# Minibinder substitutions against a Bacteroidota sorting domain protein

The target was the secretion system C-terminal sorting domain-containing protein from Bacteroidota.

Target sequence: MKNEVSDEVSVEVSINDQQVNNLDISLNIIESDMVSLTITDALYGTTMITRLFFMGKGINRIIIDMSSLDSPEYFLLLTSGNGDILYNRQFVN

Starting binder sequence: SIFEAQREVIAEMWKEIYAASDEIIEELAEEFDIEDREELELLFKKAIGRLQVVDIKMNFKTPDGNKVSYKVNINEEALKEEIRKMLEEEKQ

Predicted structure:
Amino acid sequence: MKNEVSDEVSVEVSINDQQVNNLDISLNIIESDMVSLTITDALYGTTMITRLFFMGKGINRIIIDMSSLDSPEYFLLLTSGNGDILYNRQFVN
Amino acid sequence: SIFEAQREVIAEMWKEIYAASDEIIEELAEEFDIEDREELELLFKKAIGRLQVVDIKMNFKTPDGNKVSYKVNINEEALKEEIRKMLEEEKQ
């Protein structure tokens, strides 16, 4: 399987790094789909947040309250309704 | 990679959610005399996106740690009721 986004499924993801207590994610969805979001503590490997969304075509925005989480490092994963990876990022808090 | 391991678990969770949807869609299709299952499938997806209807727990671990485990809890009564409301809105 190739991880190319060259066909009609394109997701543009941007994250606002200025947020202290929130993770602010913008997704530009080409075709309506389910989206799952997970945030995992990179130190202990524990998934702290799991969310499901139904997203329509166009710009969608997810804001996740991170204030109760105190890990120095996280994994962010966004997947489609088929389980395909839309975005993955390891980030330092 | 942890992303690939999580992707596999998430795919399994979607299979469970979609399996539950088939039963609910059959019931609602009979209740409302609906022939177009695709309409109900769309309403199901919209209802699932709400926090109160599906509760997912995913524990996980590192690739070296192996653990994982997940739990999907679907409030089927709330899900059916939400879809009924959506259907009634369409009737207007």

All structures and outcomes described here were predicted by computation, and none was measured.

## Binder helices 1 and 2

The starting design served as the baseline for I2F/F3S/G49W. In helix 1, I2 rested on target F75, and F3 on target F75, L77, N88 and R89; G49 in helix 2 grazed target M34, L52, F53 and F54. The variant's affinity was estimated to be far lower than the baseline's. No reliable bound structure emerged, so the cause was uncertain: serine may have emptied an aromatic site, or tryptophan may have overfilled the space at position 49.

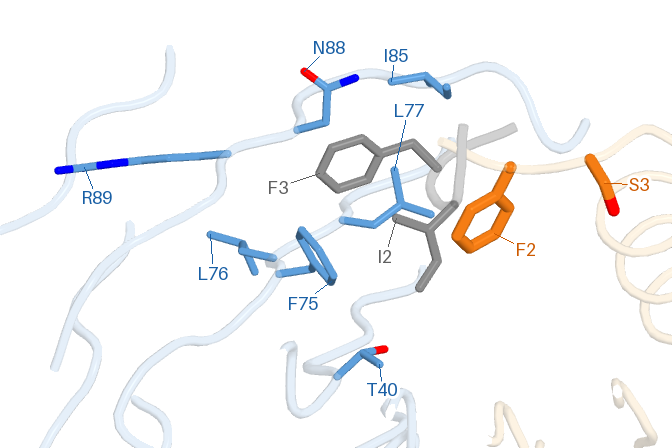
I2F/F3S overlaid on the baseline pose near target F75, L77, N88 and R89, with old side chains gray, new ones orange and target residues blue. Dashes in these pictures mark polar contacts in a single prediction; only those that persist from model to model count as bonds in the text.

I2V/Y18Q shortened the side chain against target F75 and replaced a tyrosine hydrogen-bonded to the backbone of target G81. The predicted grip on the target loosened. V2 still reached target F75, but Q18 made no lasting contact, probably being too short. Binder N59 and K61 also lost their backbone bonds to target T47 and G45, although W14 gained a bond to target S80 and M58 met target T38.

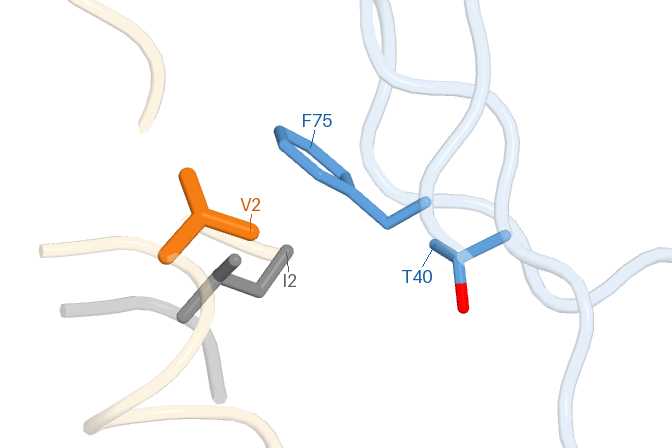
I2V beside target T40 and F75.

Y18R/K45R replaced the same tyrosine and a helix 2 lysine that lay across target M34 and F54. Following these substitutions, modelled binding was reduced. R18 kept the bond to target G81 and R45 kept the lysine's partners, so the contacts did not explain the decline.

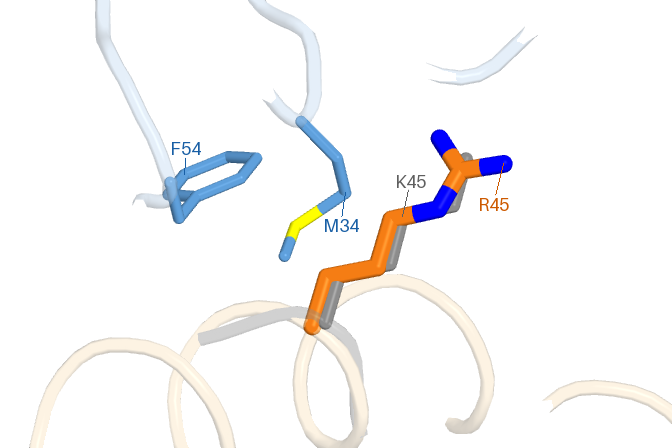
K45R beside target M34 and F54.

I2L/K45L put leucine at the positions facing target F75 and the target M34 and F54 patch. Affinity was estimated to be lower than the baseline's. Both leucines retained those contacts, but binder W14 and Y18 lost target G81, and I48 lost target M34. A small shift of the helices may have been responsible.

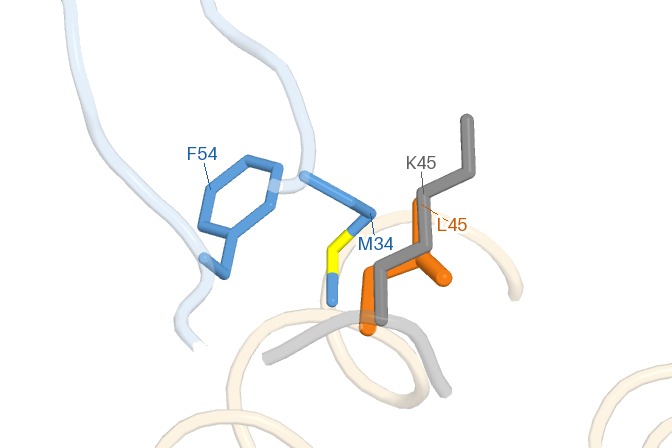
K45L against target M34 and F54.

I48Y/M58F introduced aromatic rings at I48, which touched target M34 and L52 from helix 2, and M58, which touched target T47 from strand 1. The computed grip loosened sharply. The binder could not be placed with confidence, perhaps because one or both rigid rings did not fit where aliphatic chains had.

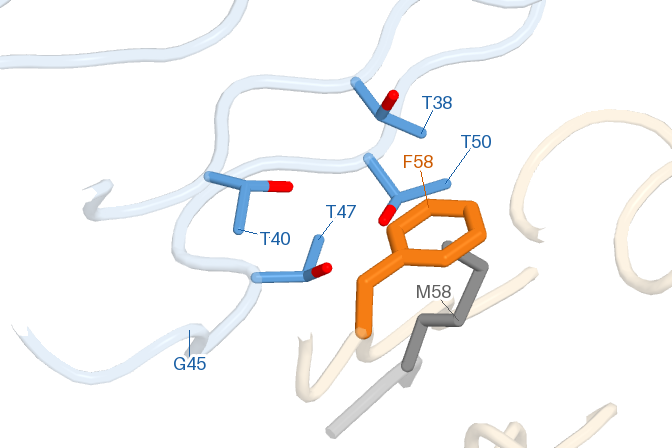
M58F overlaid on the baseline pose near target T38, T47 and T50.

## Helix 1 and the supporting scaffold

W14F/K67R changed a helix 1 tryptophan that sat on target M34, L52 and G81, and a loop lysine without a stable target contact. Following this pair, predicted binding was enhanced, and the variant became the baseline. F14 kept the tryptophan's partners and added target S36, Y18 now also packed against target G81, and R67 made no lasting contact. The smaller ring plausibly let the helix settle closer, though neither substitution was tested alone.

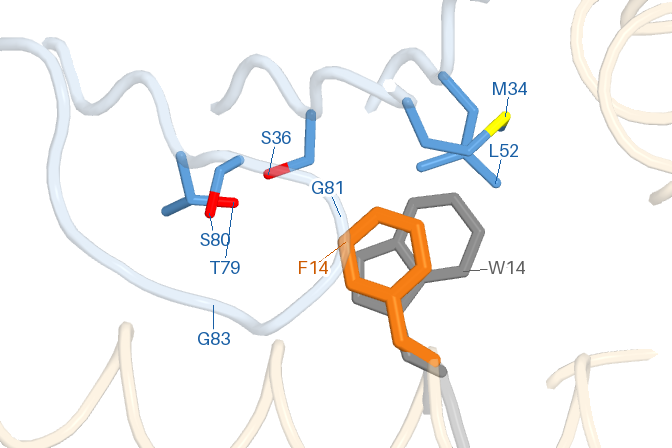
W14F among target M34, S36, L52 and G81.

Q6N/R7I/Y18F altered helix 1, where Q6 hydrogen-bonded to target T40 and T47, R7 lay on target G83 and I85, and Y18 bonded to target G81. Estimated affinity fell far below the baseline's. N6 touched target F75 and L77 without bonding to the threonines, I7 kept only target I85, and F18 hardly reached target G81. Among other shifts, binder K61 lost its bond to target G45. The shorter amide and missing hydroxyl probably removed useful polar anchors.

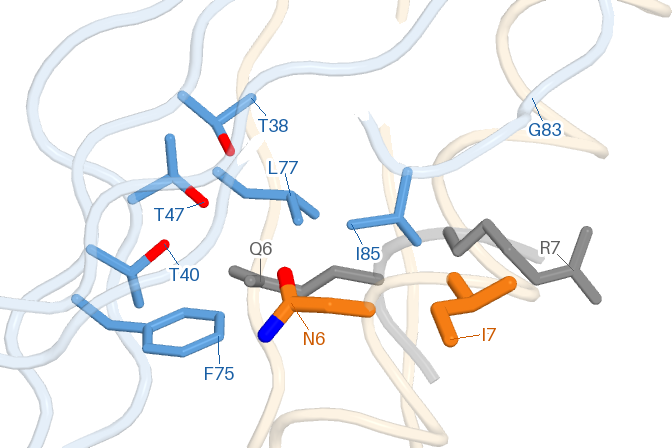
Q6N/R7I near target T40, T47, G83 and I85.

S21M/T62D/V72L changed residues in helix 1, a loop and strand 2, none in sustained contact with the target. The modelled grip tightened, and these substitutions joined W14F/K67R in the baseline. The new residues made no sustained contact either, leaving the gain unexplained at the interface; better support of the binder's fold was one possibility.

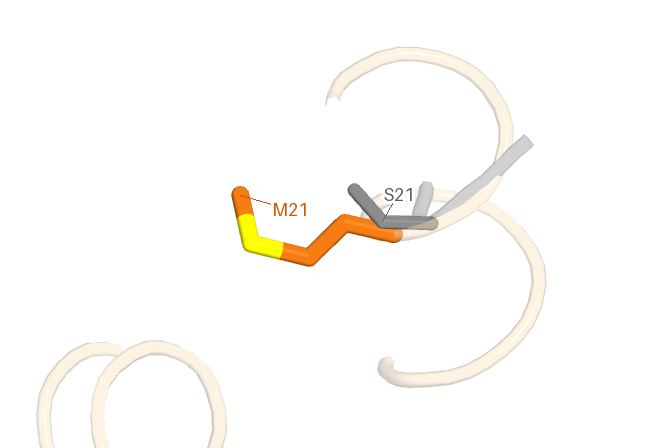
S21M, with no target residue near enough to be drawn.

## Helix 2, strand 1 and the adjoining loop

In I24V/K45M/K61I, I24 had no regular target partner, K45 lay on target M34 and F54, and K61 shared a backbone bond with target G45. Following the substitutions, computed binding was reduced. M45 and I61 preserved those contacts and V24 added none, so no cause was evident at the interface. The loss of two positive charges may have mattered against this acidic target.

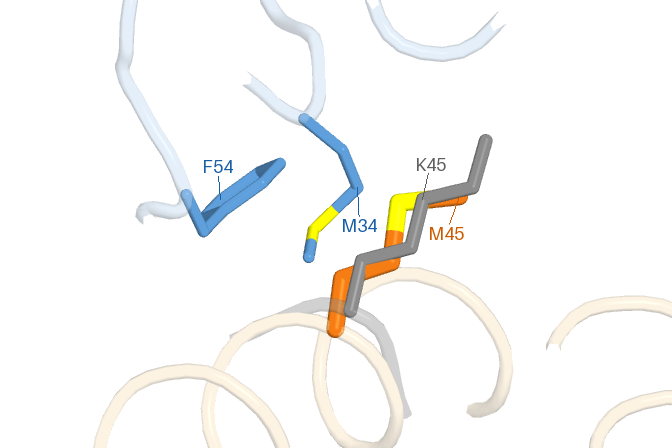
K45M beside target M34 and F54.

K45M/I56V paired the same methionine with a shortening of I56, which touched target T50 and L52 from strand 1. Affinity was estimated to be below the baseline's. M45 kept its partners, but V56 lost target L52. The backbone bonds to target T47 and G45 moved from binder N59 and K61 to M58 and F60, and Q6 lost its bond to target T47, suggesting that the strand had slipped by one residue.

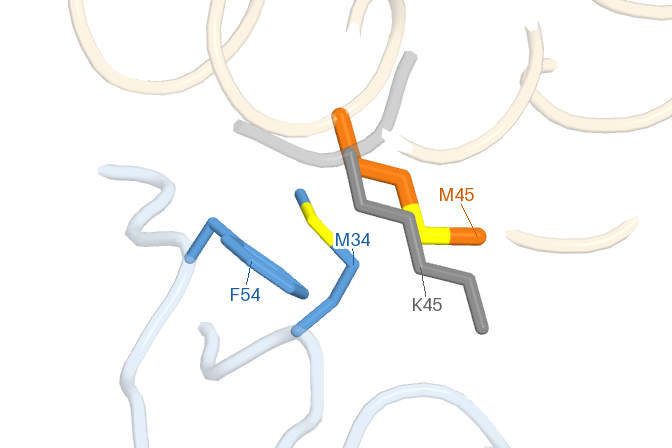
K45M in the K45M/I56V variant, with target M34 and F54.

I2Y/F60H enlarged the residue on target F75 and replaced a loop phenylalanine that brushed target G45 and T47. The predicted grip loosened greatly. Y2 added a hydrogen bond to target T40, and H60 formed a backbone bond with target G45. However, binder N59 and K61 lost their backbone pairing, M58 bonded to target T47, and Q6 traded target T47 for T38. The new bonds apparently did not make up for the original arrangement.

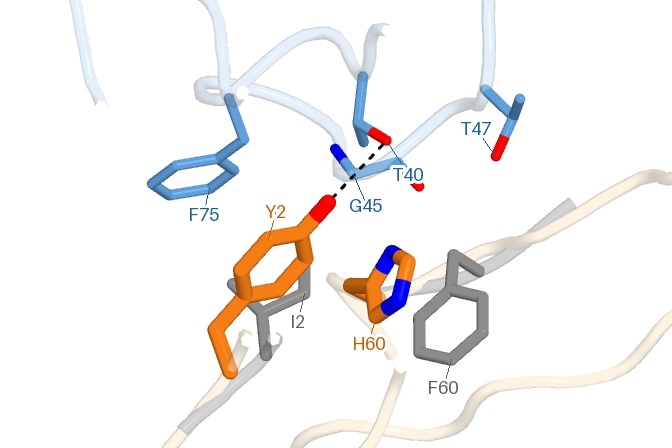
I2Y/F60H near target T40, G45, T47 and F75.

K45R/E81K changed the lysine on target M34 and F54 and a helix 3 glutamate with no consistent target contact. Following this pair, modelled binding was essentially unaltered, and the baseline was retained. R45 covered the same patch, while K81 found no partner. Arginine, long and positive like lysine, seemed tolerable here, which pointed to Y18R as the likelier liability in Y18R/K45R.

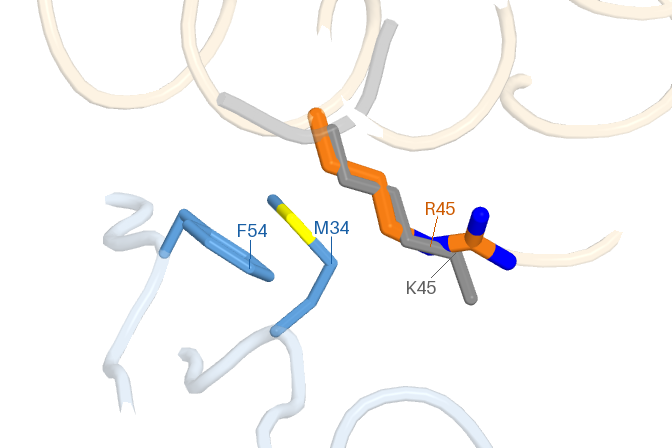
K45R in the K45R/E81K variant, with target M34 and F54.

## Helix 1, strand 1 and its flanking loops

I10R/F60L replaced I10, which rested on target T79 from helix 1, and F60, at the edge of target G45 and T47. Affinity was estimated to be much lower than the baseline's. No dependable complex was obtained. Burying a long, charged arginine in place of isoleucine was a plausible cause, although F60L could have contributed.

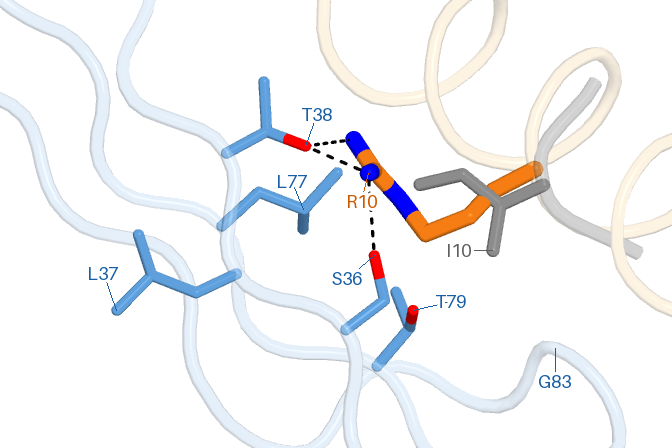
I10R near target S36, T38, L77 and T79.

I17F/Q52F changed I17 in helix 1, which skimmed target L52, and the loop residue Q52, which hydrogen-bonded to that leucine's backbone. The computed grip slackened markedly. F17 packed against target M34 and L52, and F52 against target R51, but a phenyl ring could not supply glutamine's bond. Binder M58 and F60 again took over bonds from N59 and K61, and Q6 lost its bond to target T47. These disruptions probably outweighed the added packing.

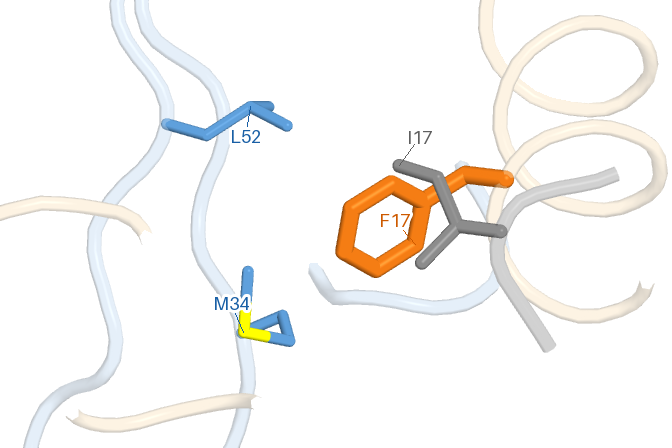
I17F beside target M34 and L52.

Q52I/Y70F replaced the same glutamine and a strand 2 tyrosine that had no stable target partner. Following these substitutions, predicted binding was greatly reduced. Neither new residue engaged the target; binder Q6 and N59 lost bonds to target T47, and I56 lost target L52. Together with the previous variant, this suggested that Q52's hydrogen bond helped position strand 1.

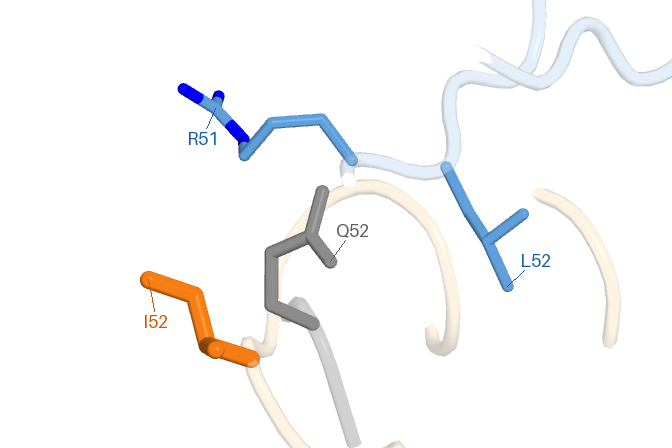
Q52I beside target R51 and L52.

Q6L/K61H changed Q6, which bonded to target T40 and T47 and touched target L77, and K61, whose backbone paired with target G45. Estimated affinity was lower than the baseline's. L6 kept only the packing, H61 disengaged, and R7 lost target G83. Backbone pairing once more moved to binder M58 and F60. As with asparagine, the missing threonine bonds at position 6 were a likely contributor.

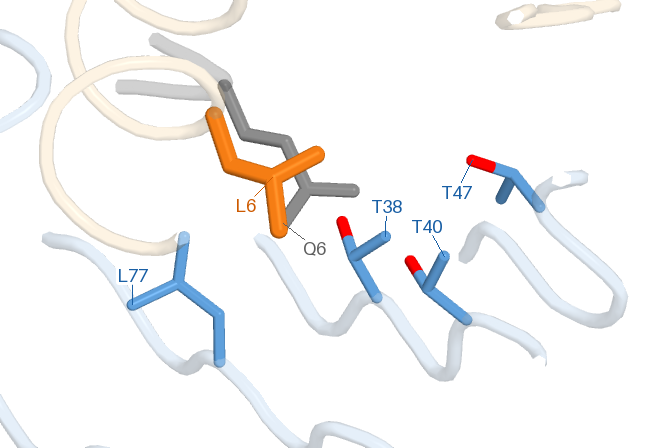
Q6L among target T38, T40, T47 and L77.

In F3Y/E4Q/N59R, F3 had nestled among target F75, L77, N88 and R89, E4 had grazed target I85, and N59 had bonded through its backbone to target T47. The modelled grip loosened. Y3 lost target R89, Q4 stayed peripheral, and R59 kept the backbone pairing but lost a further bond to target T47. These losses may have outweighed a new salt bridge between binder R7 and target D84.

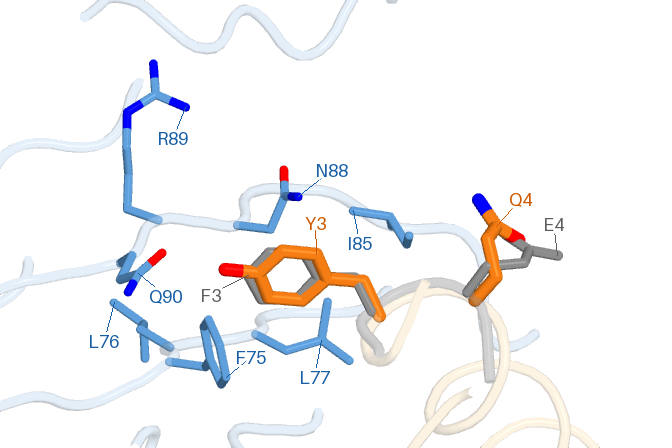
F3Y/E4Q near target F75, L77, I85, N88 and R89.

## The whole interface

The best design carried W14F/S21M/T62D/K67R/V72L. Its interface was modelled with confidence, and it was predicted to bind far better than the starting design.

Final binder sequence: SIFEAQREVIAEMFKEIYAAMDEIIEELAEEFDIEDREELELLFKKAIGRLQVVDIKMNFKDPDGNRVSYKLNINEEALKEEIRKMLEEEKQ

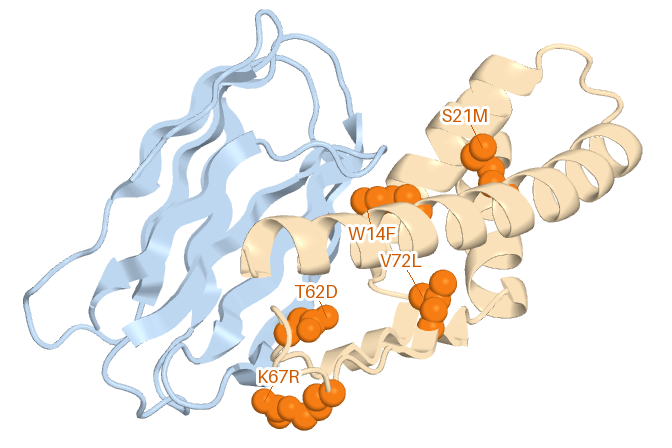
The final complex, with the target pale blue, the binder pale orange and side chains that differ from the start as orange spheres.

Because substitutions came in groups, preferences at single positions remained inferences. Along binder helix 1, the predictions favored nonpolar I2 and F3 around target F75, I10 on target T79, and phenylalanine at position 14 over target M34 and L52. They also favored polar side chains of suitable reach: Q6 for target T40 and T47, Y18 for the backbone of target G81, and the loop's Q52 for the backbone of target L52.

Binder helix 2 covered target M34 and F54 with L42, K45, K46 and I48, and a long, positive side chain appeared to suit position 45. Strand 1 packed through V54, I56 and M58, while N59 and K61 paired with the backbone of target T47 and G45; every variant that lost this pairing fared worse. In the final model, binder R67 also bonded to target Y44 and T46.

The predictions argued against a charge at binder position 10, extra aromatic bulk at positions 2, 17, 48, 49 and 58, and trading the polar anchors for hydrophobic residues. They favored keeping the hydrogen-bond network intact while refining the central aromatic contact and the scaffold behind it.